The starting design is a nanobody that sits on an ASCH domain-containing protein mainly through CDR1 and CDR2, with help from CDR3 and the framework. The structures and binding outcomes here all come from computer modelling, and none has been measured.

Target sequence: MKFTAMKILTLIIKQKWFDAILSGEKTVETREVRPTNTKYISYRDNNTGKVYKKDSDVPESAWDSEKGVDTVINHYDAIQFWVGYEKNRPGALVEVKGVELVDVCDEETKEPIVYEHNGNEYTMTEIDYHLGKVIEKMNC

Starting nanobody: QVQLVESGGGLVQPRGSLRLSCAASGFPIRRAVMSWYRQAPGKEREMVSTISSRDPVINYSDSVKGRFTISRDNAKNTVYLHMNSLKPEDTAVYYCNAKSLRGDPWGQGTQVTVSS

Co-folded model of the target and the binder:
Amino acid sequence: MKFTAMKILTLIIKQKWFDAILSGEKTVETREVRPTNTKYISYRDNNTGKVYKKDSDVPESAWDSEKGVDTVINHYDAIQFWVGYEKNRPGALVEVKGVELVDVCDEETKEPIVYEHNGNEYTMTEIDYHLGKVIEKMNC
Amino acid sequence: QVQLVESGGGLVQPRGSLRLSCAASGFPIRRAVMSWYRQAPGKEREMVSTISSRDPVINYSDSVKGRFTISRDNAKNTVYLHMNSLKPEDTAVYYCNAKSLRGDPWGQGTQVTVSS
């Protein structure tokens, strides 16, 4: 049987939320998805099959083509949480059971919030990681 | 001059299908967030679907999820709304909208009527 290495996302988290994860009170970890952050999504040029981490790295001809560009959620089996940056910082490896992208909407209008970056307009987006069991704890 | 022109509306039977088109001129849709809205008689205009320019997000209102599909063709500078399994409550004027820092242009609308 061939062992496949686990894909791990590393995140820094505040003590309060870390404690809530360990107690089971917090079951979803939410992060903002922005064009400059390459952790969460990637872009596939459907003409070549090539995958890019940044939307700005994708050739403009791919964006203009009929086949276009698809967005892909980066896959992770687990999240490695760390509380801060100290040598003996608390940590936990936590299973990822699911993932989804959601719009951030204006509370009054219920419409997606829109912003601009480098001449392109985006909807404000969050990624929700649905957390499973705590696999391992560090320095707790 | 920025302009949005909706088309493809009409009279359709329940459970029928329609494809709406929104032809844009004066700006490239590949850089814009594009939306469909609708307004039924006596009701406020509501968002139906939104598609982002370059990130993965497509948004649908709960009332149309699973039945409607928004898409874009950047080469033709056109946005589409594929409407399936139409119901009488989908009867409305459908509007295309572009989010832009310069005034959020709107189209004139196209009437969709779903009769029994």

Numbering runs sequentially along each chain, without an antibody scheme. In CDR1, Arg30 forms salt bridges with the target's Glu60 and Asp64, Arg31 pairs its backbone with that of target Glu121, and Val33 rests on target Val114, Glu121, Tyr122 and Thr123. In CDR2, Arg54 reaches target Glu60, Trp63, Asn120 and Tyr122, while Pro56, Val57 and Asn59 cover the neighbouring strands. Framework Tyr37 and CDR3 Lys99 both engage target Glu111.

Each round makes replacements in the nanobody and compares the result with the parent, meaning the best design so far.

The first round, V33G+L101M, comes out far behind in the prediction. The model cannot place this variant reliably. Glycine removes the side chain that lies against target Val114 and Tyr122, whereas the binder's Leu101, in CDR3, only grazes the target. That makes position 33 the likelier cause, though the two are not separated.

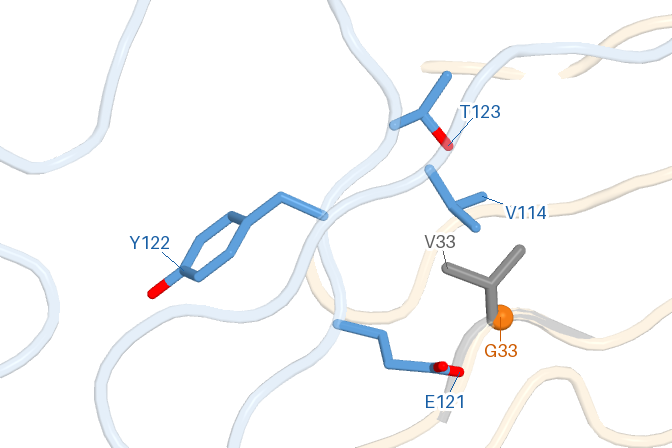
V33G beside target Val114, Glu121, Tyr122 and Thr123, with the old side chain gray, the new one orange and the target blue. Only one of the repeated predictions is pictured each time, with dashes for its possible hydrogen bonds; the discussion ignores those that don't recur across predictions.

R31S+V33H also falls far behind, again without a dependable structure. Serine gives up the long arginine at a position that hydrogen-bonds to target Asn120, and histidine puts a polar ring where a compact valine fits. Either could be responsible.

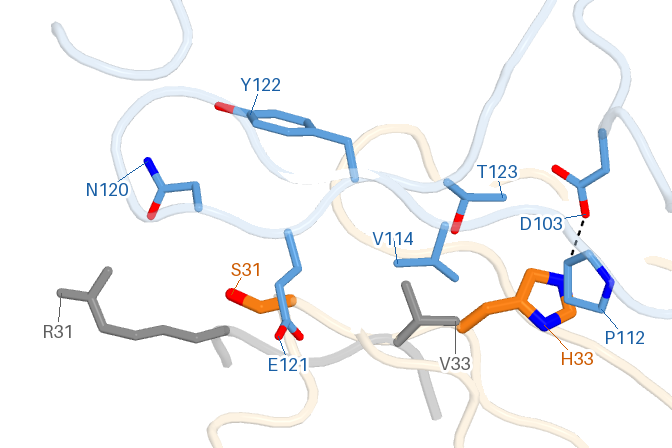
R31S+V33H with target Val114, Asn120, Glu121, Tyr122 and Thr123.

With V33L+R54K, the prediction is far behind the parent. No convincing complex forms, so there are no new contacts to read. Both replacements are conservative, but leucine is longer than valine and branches differently. Smaller, larger and polar residues at 33 have now all accompanied heavy losses, which suggests a closely fitted site, although each came with a second change.

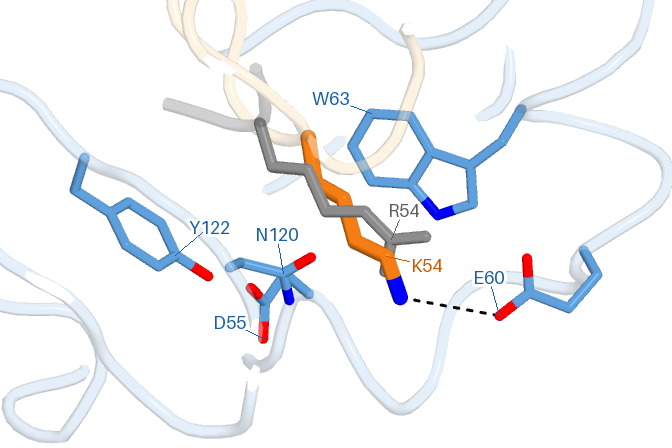
R54K among target Asp55, Glu60, Trp63, Asn120 and Tyr122.

R54N on its own comes out behind. Its placement is uncertain too. Asparagine is short and neutral, so it probably cannot replace either the arginine's salt bridge to target Glu60 or its packing against Trp63 and Tyr122.

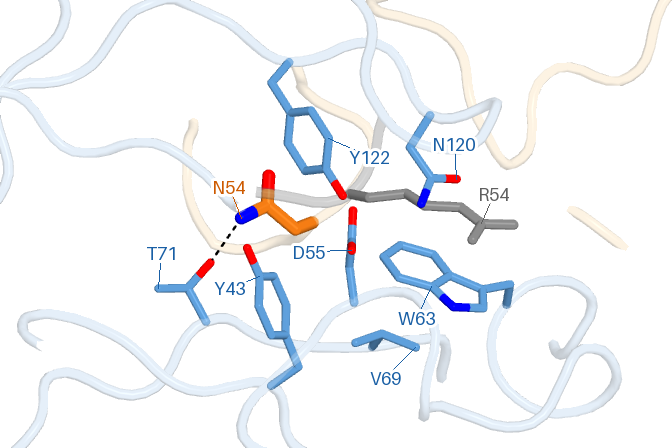
R54N near target Asp55, Trp63, Asn120 and Tyr122.

A32G+R54Q likewise lands behind the parent, and the model settles on no clear arrangement. Glutamine has more reach than asparagine but still no charge. The binder's Ala32 hardly meets target Glu121, though glycine there could loosen CDR1.

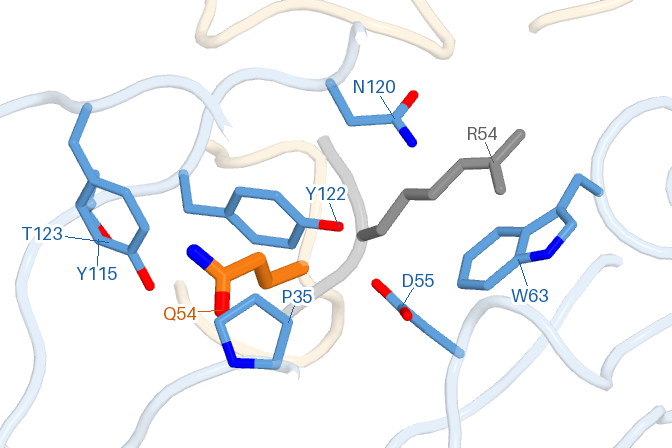
R54Q, with the variant laid onto the earlier design's pose, near target Asp55, Trp63, Asn120 and Tyr122.

The prediction puts R54Y+P56Y behind as well. With no trustworthy structure, the reasons are guesses: tyrosine at 54 offers an aromatic ring but no positive charge, and tyrosine at 56 swaps a small, rigid proline for bulk against target Ile41, Thr71 and Leu101. The starting design is still the parent.

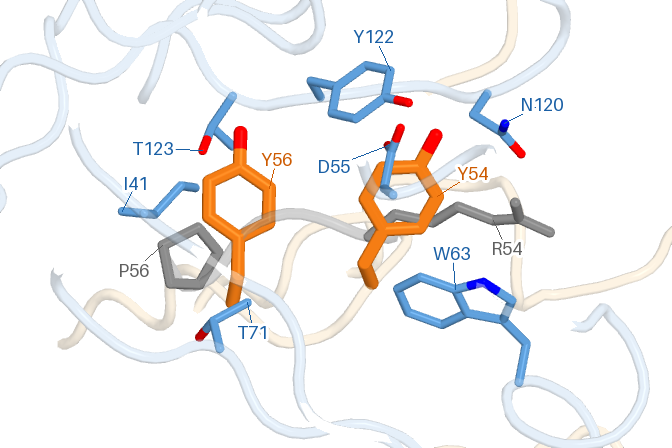
R54Y+P56Y, with the variant laid onto the earlier design's pose, near target Ile41, Trp63, Thr71 and Tyr122.

D55L comes out ahead in the prediction and becomes the parent. The binder's Asp55 lies against target Tyr122 and hydrogen-bonds to the backbone of Thr123. Leucine keeps the packing and drops that bond, and the binder's Arg54 loses its bond to target Asn120. The gain may therefore come from removing a negative charge that is partly buried against an acidic target.

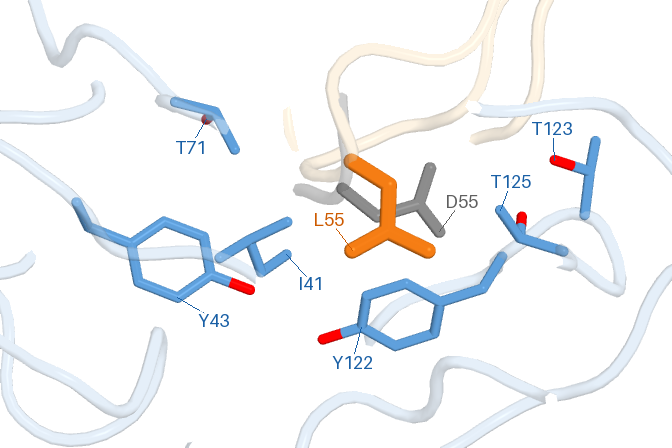
D55L beside target Ile41, Tyr122, Thr123 and Thr125.

L55K+V57Y finishes behind this new parent. Lysine hydrogen-bonds to target Thr125 and the backbone of target Val33, and packs against Ile41 and Tyr122. Tyrosine bonds to the backbone of target Leu101 and lies along Val102 and Asp103, giving up valine's contact with Thr125. Meanwhile the binder's Met47 and Asn59 lose their packing on target Glu111 and Pro112. The new bonds may not repay the burial of a charge or the shift in fit.

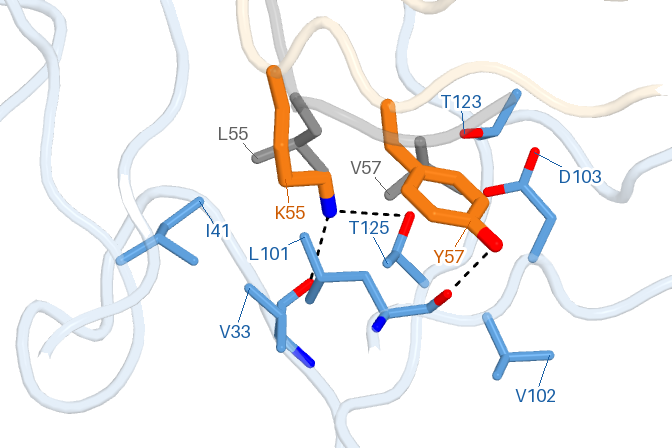
L55K+V57Y with target Val33, Ile41, Leu101, Asp103 and Thr125.

The single replacement R30Q comes out behind. Arginine bridges target Glu60 and Asp64, while glutamine only brushes Trp63 and Asp64. A new hydrogen bond from the binder's Ser100 to target Glu121 does not make up the difference, which points to a need for positive charge facing this acidic patch.

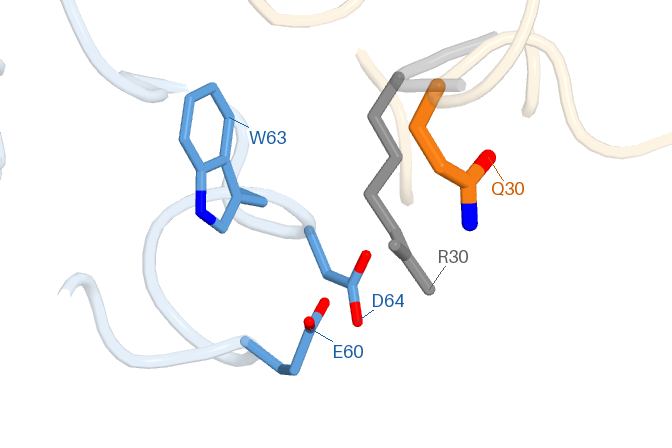
R30Q opposite target Glu60, Trp63 and Asp64.

T50V+L55T moves ahead in the prediction, and both replacements are carried forward. Valine keeps threonine's shape and its contact with target Pro112, but presents a methyl in place of a hydroxyl, plausibly a better match for the proline ring. At 55, threonine trades packing on target Tyr122 for a hydrogen bond to Thr123 while staying neutral. The binder's Ser52 lets go of target Thr123, and its Arg54 gains a salt bridge to the target's Asp55. This round cannot divide the credit.

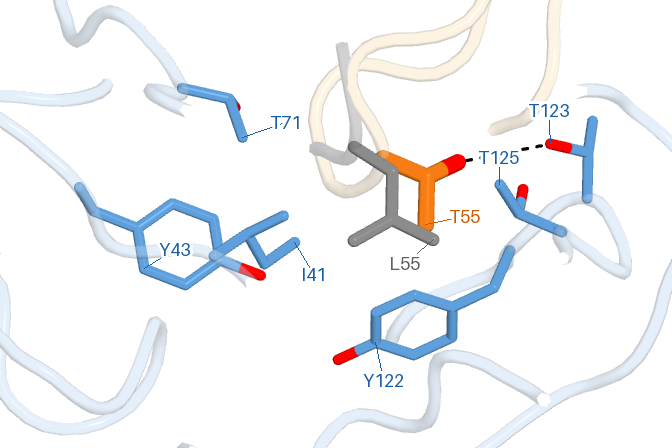
L55T beside target Ile41, Tyr122, Thr123 and Thr125.

L101R comes out about level, so the parent stays. In the parent, this CDR3 leucine rests on target Glu116 and makes a backbone hydrogen bond to Glu121. Arginine merely skims Gly119 and Glu121, and the binder's Lys99 loses its salt bridge to target Glu111. These contacts seem to count for little here.

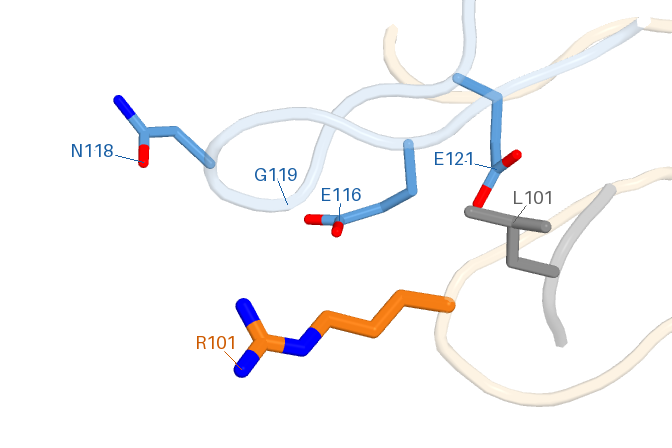
L101R, with the old binder laid onto the new pose, near target Glu116, Gly119 and Glu121.

R54K+L101Y comes out ahead and takes over as the parent. Lysine retains the salt bridge to target Asp55 and the packing on Asn120 and Tyr122. It gives up contact with Trp63 and the hydrogen bond to Asn120, and its backbone bond moves from target Tyr43 to Thr71. The new tyrosine leaves target Glu116 and Glu121 to lie on Gly119, where the lack of a side chain leaves room for a flat ring. The binder's Arg30 and Thr55 also gain packing on target Glu60 and Thr125, respectively. Since lysine is compatible with this background, the earlier loss with V33L+R54K looks more like the leucine's doing.

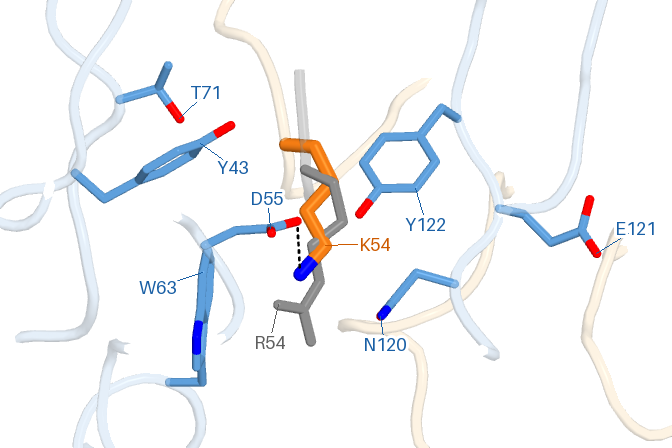
R54K among target Tyr43, Asp55, Trp63, Thr71, Asn120 and Tyr122.

K54R+T55L drops far behind in the prediction, even though both residues belonged to earlier parents. Arginine forms its salt bridge with target Glu60 instead of Asp55, and leucine packs on Tyr122 where threonine met Thr125. The binder's Arg30 loses its packing on target Glu60 and Trp63, perhaps because both arginines now crowd the same patch.

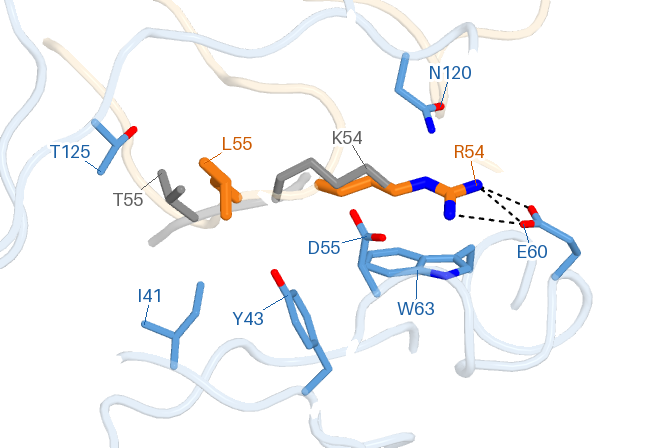
K54R+T55L with target Ile41, Asp55, Glu60, Trp63, Asn120 and Thr125.

For V50S+Y101R, the outcome is far behind the parent. Serine is left barely in reach of target Pro112, and the binder's Lys54 loses its salt bridge to target Asp55. Arginine at 101 stays on target Gly119 and adds a salt bridge to Glu116. Arginine there was harmless before, so suspicion falls on the serine.

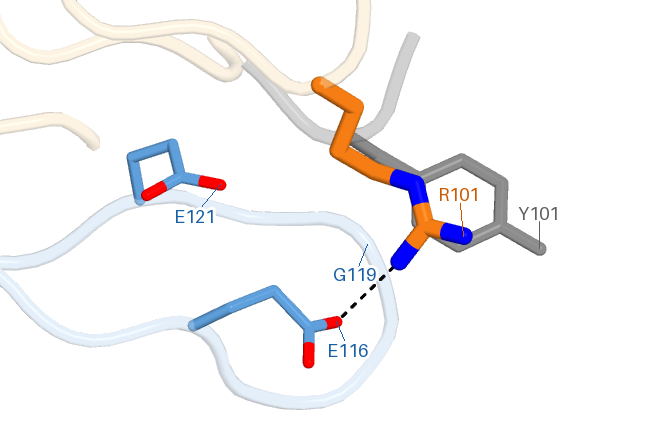
Y101R near target Glu116, Gly119 and Glu121.

I29V+V50S comes out far behind too. Neither isoleucine nor valine at 29 keeps steady contact with the target, while serine again all but loses target Pro112. An effect on the shape of CDR1 is possible, but two large losses sharing V50S suggest that the packing at 50 matters.

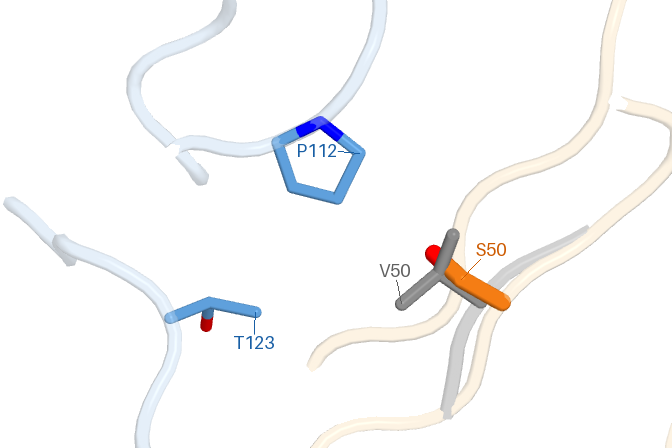
V50S near target Pro112 and Thr123.

K54R alone ends up behind in the prediction. Arginine keeps the salt bridge to target Asp55 and regains Trp63 and the hydrogen bond to Asn120, but the backbone bond to Thr71 goes. The binder's Arg30, Ser53 and Thr55 also lose packing on target Glu60, Trp63 and Thr125, respectively. The slimmer lysine may simply let its neighbours sit better. The loss is smaller than with K54R+T55L, which suggests threonine is preferable to leucine at 55 in this background.

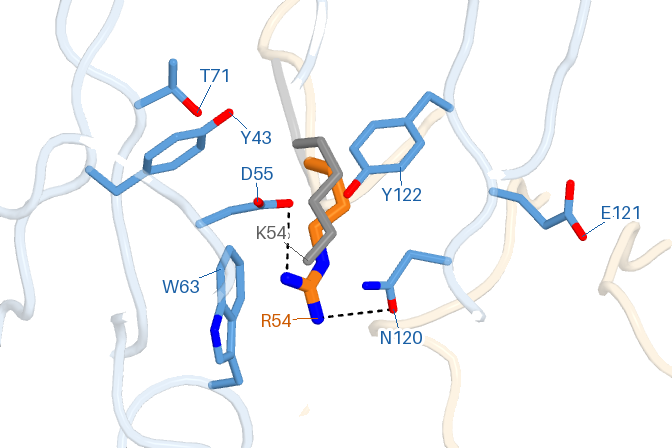
K54R among target Tyr43, Asp55, Trp63, Thr71, Asn120 and Tyr122.

The best design overall carries T50V+R54K+D55T+L101Y. It comes out far ahead of the start in the prediction, and its interface is modelled with confidence.

Final nanobody: QVQLVESGGGLVQPRGSLRLSCAASGFPIRRAVMSWYRQAPGKEREMVSVISSKTPVINYSDSVKGRFTISRDNAKNTVYLHMNSLKPEDTAVYYCNAKSYRGDPWGQGTQVTVSS

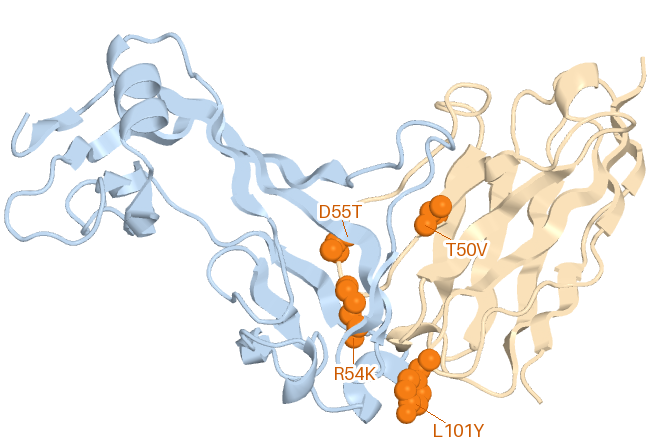
The whole final complex, with the target pale blue, the binder pale orange and the side chains that differ from the start as orange spheres.

For this target, the predictions favor positive charge at two binder positions: arginine at 30, facing target Glu60 and Asp64, and lysine at 54, facing target Asp55 and lying on Asn120 and Tyr122. Arginine at 54 is second best in the final background, and every variant with a neutral residue there falls behind.

They also favor compact hydrophobic side chains, with valine at 33 against target Val114 and Tyr122 and valine at 50 against Pro112, although neither is tested alone. Position 55 does best with a small, neutral threonine. Position 101 appears more tolerant, and the benefit of its tyrosine is not isolated. The binder's Arg31, Tyr37, Pro56, Val57, Asn59 and Lys99 stay in the interface from start to finish and are sensible to keep.

The things to avoid, on these predictions, are losing the charge at 30 or 54, placing a charge at 55, resizing 33, shrinking 50 to serine, and probably bulky aromatics at 56 or 57.